A helix-borne phenylalanine, with lysine and arginine close by, marks this site on a ProQ/FinO domain protein from unclassified Zobellviridae. Every structure and binding effect described here is predicted by computation, not measured.

Target: MTLKGFRNYKRNIATLLSEFPMLLGTKDNPNVLSVGVLDDIKEHSAIPNYILKDVLNVWCSRIEYHRSMVSKGAFRWIDYSGVKPVLRVGKLPQSRKVWAWSQLGKRALNNPNVVVKYELYKLDNPLEQPRW

Starting binder, an 82-residue minibinder: MSVTEDQYREFLEEFGLDAADVEGFLAGMRAAAAGKESISVDDPAFLQAFSEQVKKVDKDGDFDLLYDIILSRLRKFLRERQ

Folding the sequences together gives this model.
């Protein structure tokens, strides 16, 4: 990703957070998204579909997103099949929480700025830590 | 893997940073190199100065993401020229 790409991401994610605040949550406290969420929202966003995929990929790669996978244990989507859109919530499988802890560990190994956040997340989530 | 000031300037300008930010990264590199012509990009002094300058580029708290982006691109830039 280039600097222009990073700045475009920041502009587009601000738009997406405005469009779907209850779905996405906030920058520092994001909600976990269902696997199929792109298909649910692609017709309801001002962001072009190909850009939307890239924006969500970056958003879901953040340490705060992985922290939410561990701490919240739930994923969200919007159901547009009825008269009004309805926010839905499902239980995040334990395997996804284990995967998220692995991602947090990898990030901490490669980025000293992440180590501090990772250690704080372990203190906040002692029962959800990997057993290895 | 080592970087010179000339290589670092070339990379930082290609990445698209404005002149003030480029000079900030270079000042940090010069301080970390302590008079040497080059410094390893894995050197703790380099990485510390690099991290501090990244925080100035992105004040919104996405500097963890930007740190990884710039450092990965710098390593790729250096590999491709060696």

Each step mutates the template, the best design so far, and is compared with it.

## Step 1: positions 15, 60 and 65

Phe15 to Leu, Asp60 to Trp and Leu65 to Ile together are far inferior by the score. In the template, Phe15 rests on target Thr2 and Leu3, Asp60 pairs with target Lys10, and Leu65 lies against target Phe6, Tyr9 and Val58. The variant has no reliable pose, so the cause is unresolved.

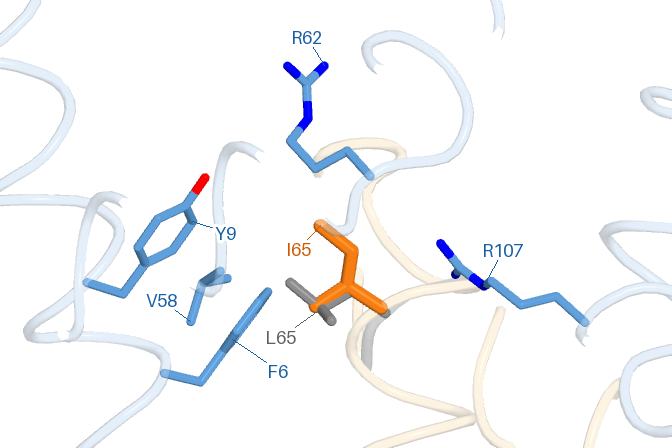
Leu65 to Ile near target Phe6, Tyr9 and Val58, with the old side chain gray, the new one orange and target residues blue. These views use one predicted model apiece and draw its polar contacts as dashes; the text follows the consensus of the predictions, so the two can differ.

## Step 2: position 65

By the score, Leu65 to Asp is inferior. This helix 4 residue keeps target Phe6 and gains a salt bridge to Arg62, but leaves Tyr9 and Val58 and sits near the like charge of Glu64. A carboxylate probably suits this hydrophobic patch poorly.

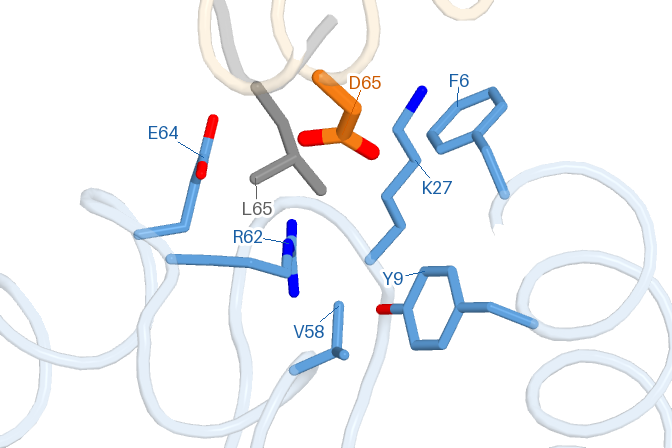
Leu65 to Asp among target Phe6, Tyr9, Val58, Arg62 and Glu64.

## Step 3: positions 62 and 73

Asp62 to Asn with Arg73 to Gln scores about level, and the template stays. Loop residue 62 loses its salt bridges to target Lys10 and Lys27, and Gln73 drops the hydrogen bond to target Met1. A new backbone hydrogen bond from binder Gly61 to Lys27 may partly compensate.

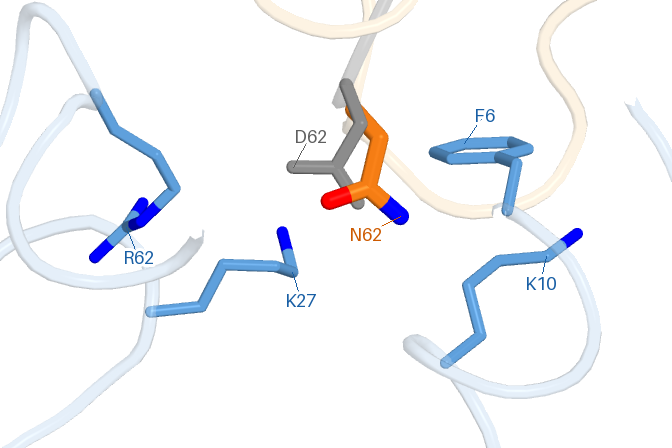
Asp62 to Asn beside target Phe6, Lys10 and Lys27.

## Step 4: positions 58, 62 and 68

The combination of Asp58 to Tyr, Asp62 to Glu and Asp68 to Asn is far inferior. The original aspartates form salt bridges with target Lys10, Lys27 and Arg107. Removing two charges from opposite this basic surface may hurt, but no dependable pose emerges to show it.

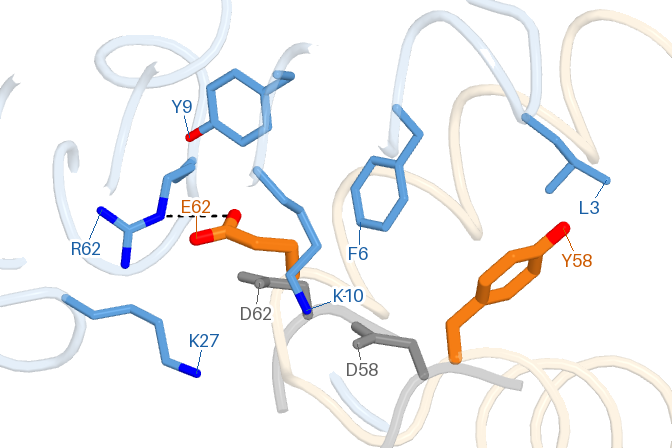
Asp62 to Glu and Asp58 to Tyr near target Phe6, Lys10 and Lys27.

## Step 5: positions 16, 51 and 60

Gly16 to Val, Ser51 to Thr and Asp60 to Thr give a far inferior score. Gly16 only grazes target Leu3, Ser51 hydrogen-bonds to target Asn113, and Asp60 engages Lys10 and Lys27. The variant's placement is uncertain, leaving the drop unexplained.

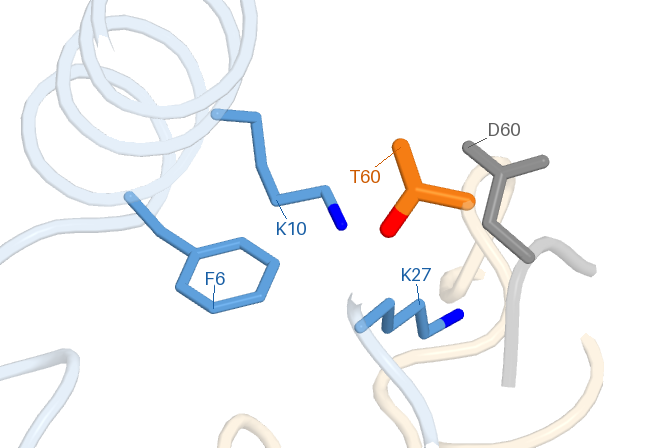
Asp60 to Thr with target Phe6, Lys10 and Lys27.

## Step 6: positions 65 and 69

With Leu65 to His and Ile69 to Val, the design is far inferior. These helix 4 residues normally cover the target's Phe6 patch and Met1. A more polar residue and a shorter one may cover them less well, though no trustworthy pose is available.

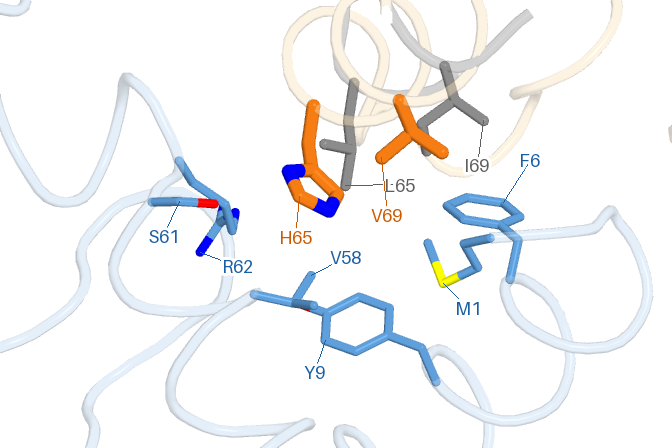
Leu65 to His and Ile69 to Val near target Met1, Phe6, Tyr9 and Val58.

## Step 7: position 55

Lys55 to Leu is inferior by the score. The helix 3 lysine only brushes target Asn113, whereas leucine packs against it. The added contact may not pay because leucine cannot hydrogen-bond to the amide.

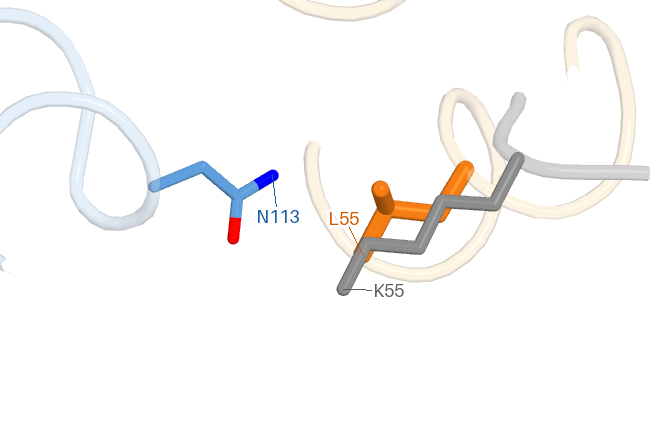
Lys55 to Leu next to target Asn113.

## Step 8: position 73

Arg73 to Glu is superior by the score and enters the template. Glutamate, on helix 4, keeps the hydrogen bond to the backbone of target Met1 and also packs against that residue. Binder Phe15 gains a backbone hydrogen bond with target Leu3. An acid plausibly suits the positively charged amino terminus better than arginine does.

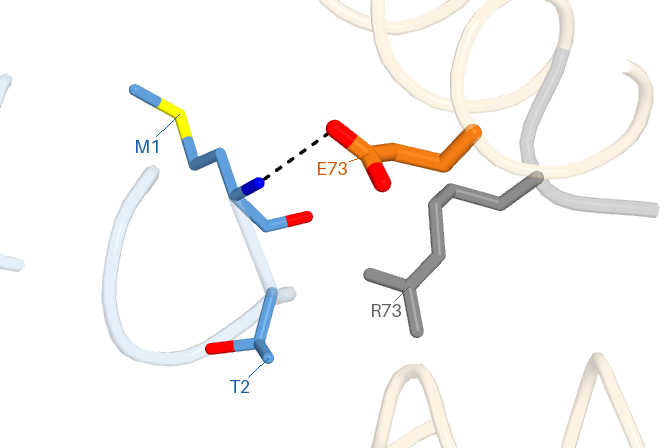
Arg73 to Glu beside target Met1 and Thr2.

## Step 9: positions 14, 64 and 73

Glu14 to Ile, Asp64 to His and Glu73 to Lys make an inferior design. Position 14 loses its faint contact with target Thr2. His64 meets target Ile63 but gives up the links to Asn111 and Lys117, and Lys73 touches Met1 without a hydrogen bond. The lost polar contacts are a likely cost.

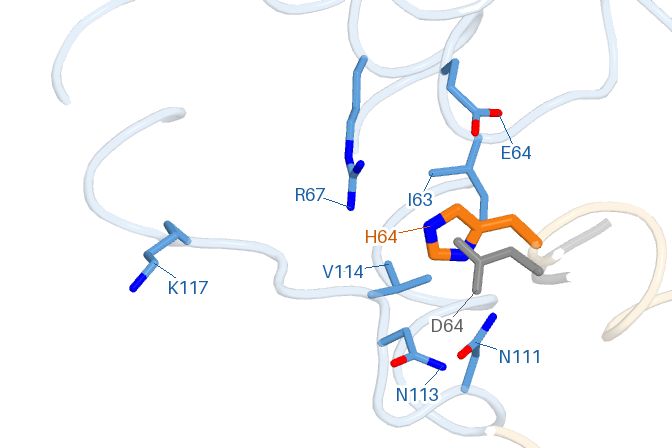
Asp64 to His near target Ile63, Glu64, Asn111 and Lys117.

## Step 10: positions 64 and 66

Pairing Asp64 to Gly with Leu66 to Phe also proves inferior. Phe66 reaches target Leu3 as well as Phe6, but Gly64 cannot pair with Lys117, and binder Asp62 loses its salt bridge to Lys10. Glycine may also loosen helix 4.

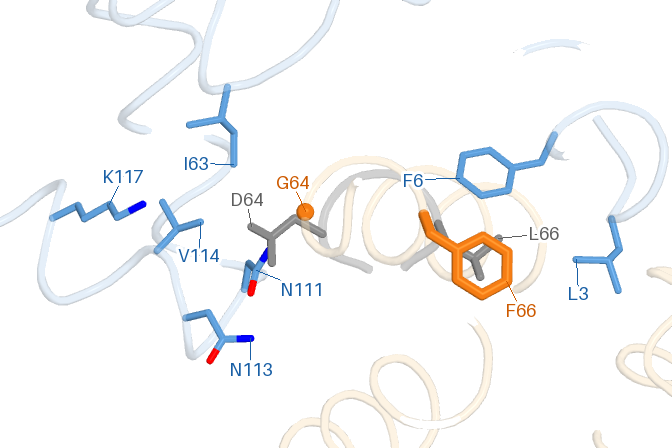
Asp64 to Gly and Leu66 to Phe with target Leu3, Phe6, Asn111 and Lys117.

## Step 11: positions 16, 63 and 66

Gly16 to Trp, Phe63 to Ser and Leu66 to Val are far inferior as a set. Trp16 reaches target Phe6 while Val66 nearly leaves it, and position 63 trades packing on target Asn113 for a backbone hydrogen bond. Binder Phe15 loses its Thr2 contact and its hydrogen bond with Leu3, suggesting a less favorable seating.

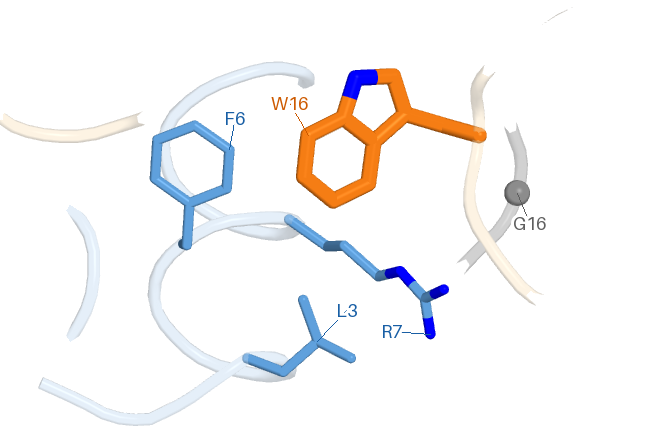
Gly16 to Trp near target Leu3, Phe6 and Arg7, with the old binder superimposed on the new pose.

## Step 12: positions 17, 60 and 67

Leu17 to Trp, Asp60 to Glu and Tyr67 to Phe score as superior, and all three join the template. Loop residue Trp17 packs against target Leu3, which leucine hardly reached. Glu60 switches its salt bridge from target Lys10 to Arg7 and lies against Phe6 and Lys10. Phe67 loses a hydrogen bond to the target's Asn110 backbone but still covers Asn110, Asn111 and Pro112. Broader packing may explain the gain, though no mutation is isolated.

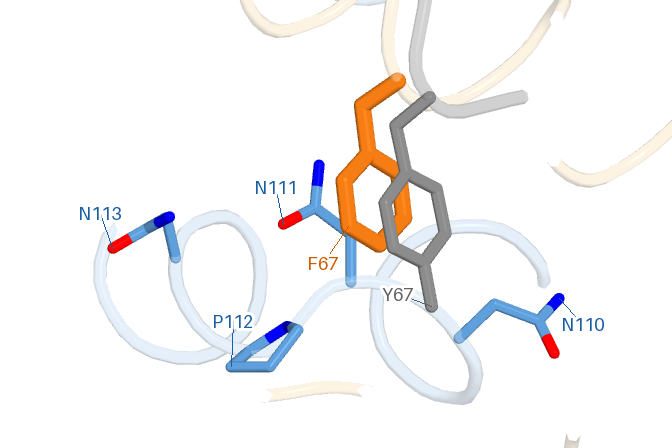
Tyr67 to Phe against target Asn110, Asn111 and Pro112.

## Step 13: positions 60, 62 and 67

The score is far inferior after Glu60 to Tyr, Asp62 to Phe and Phe67 to Asn. These remove the acids paired with target Arg7 and Lys10, along with the ring covering Pro112. Without a credible pose, their separate effects are unknown.

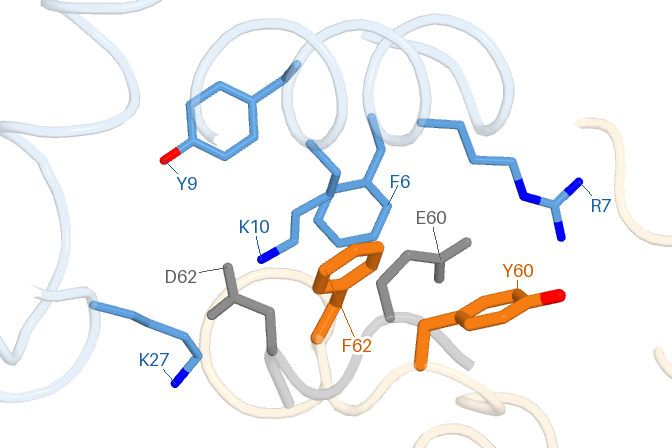
Asp62 to Phe and Glu60 to Tyr near target Phe6, Arg7, Lys10 and Lys27, with the variant superimposed on the earlier pose.

## Step 14: position 60

Glu60 to Arg alone is inferior. Glutamate's contacts with target Phe6, Arg7 and Lys10 vanish, and arginine finds no lasting partner. Repulsion from the two basic residues is the likely reason.

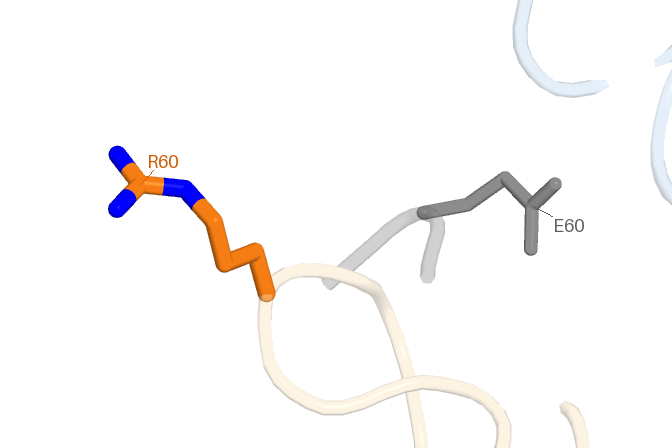
Glu60 to Arg, with the old binder superimposed on the new pose and no target residue near enough to draw.

## Step 15: positions 14 and 60

Glu14 to Asp with Glu60 to Trp is superior by the score and becomes the template. Position 14 still only skims target Thr2. Trp60 gives up the salt bridge but spreads across target Leu3, Phe6, Arg7 and Lys10, while binder Gly61 and Asp62 gain polar links to Lys27. The indole probably helps by covering both hydrophobic residues and the basic side chains' carbon stems. Trp60 also appeared in step 1, so that result may reflect its companion mutations or the earlier template.

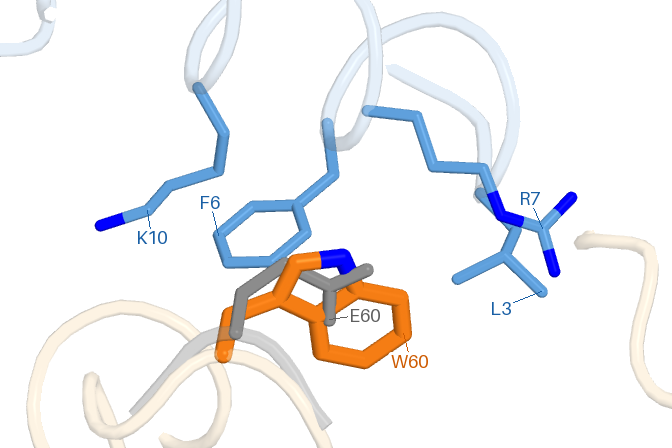
Glu60 to Trp against target Leu3, Phe6, Arg7 and Lys10.

## Step 16: positions 47, 60 and 67

Leu47 to Asn, Trp60 to Asp and Phe67 to His come out inferior. Asn47, on helix 3, all but leaves target Asn110. Asp60 restores a salt bridge to Arg7 but misses Leu3, and His67 retains only Asn111. Thinner packing on both patches is a plausible cause.

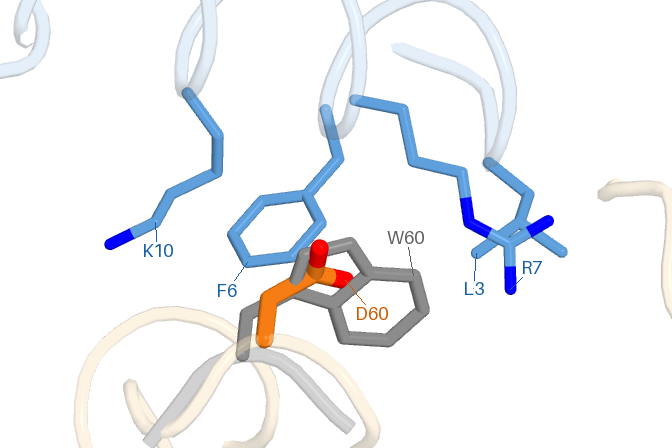
Trp60 to Asp with target Leu3, Phe6, Arg7 and Lys10.

## What the target wants

The best design, from step 15, is far superior to the start by the score and has a confidently predicted interface. It carries Glu14 to Asp, Leu17 to Trp, Asp60 to Trp, Arg73 to Glu and Tyr67 to Phe.

Final binder: MSVTEDQYREFLEDFGWDAADVEGFLAGMRAAAAGKESISVDDPAFLQAFSEQVKKVDKWGDFDLLFDIILSELRKFLRERQ

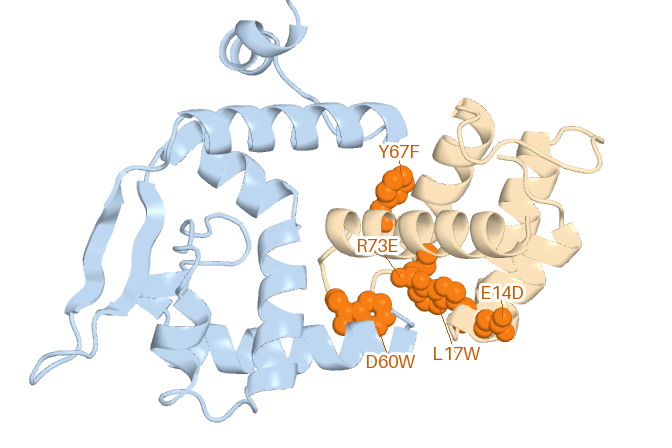
The final complex, with the target pale blue, the binder pale orange and side chains that differ from the start as orange spheres.

The predictions favor hydrophobic cover around target Leu3 and Phe6, supplied by binder Phe15, Trp17, Trp60, Leu65, Leu66 and Ile69. Along target Asn110 to Asn113, they favor packing from binder Leu47, Phe63 and Phe67, with hydrogen bonds from Ser51, Lys55 and Asp64. Acids suit the positive groups: binder Glu73 meets target Met1, Asp62 meets Lys10 and Lys27, and Asp68 meets Arg107, although the charge at 62 appears dispensable in step 3.

Single mutations argue against aspartate at binder position 65, arginine at 60 and leucine at 55. Less directly, the predictions discourage replacing Asp64 or putting small or polar side chains at 63, 66 and 67, changes tested only in combination.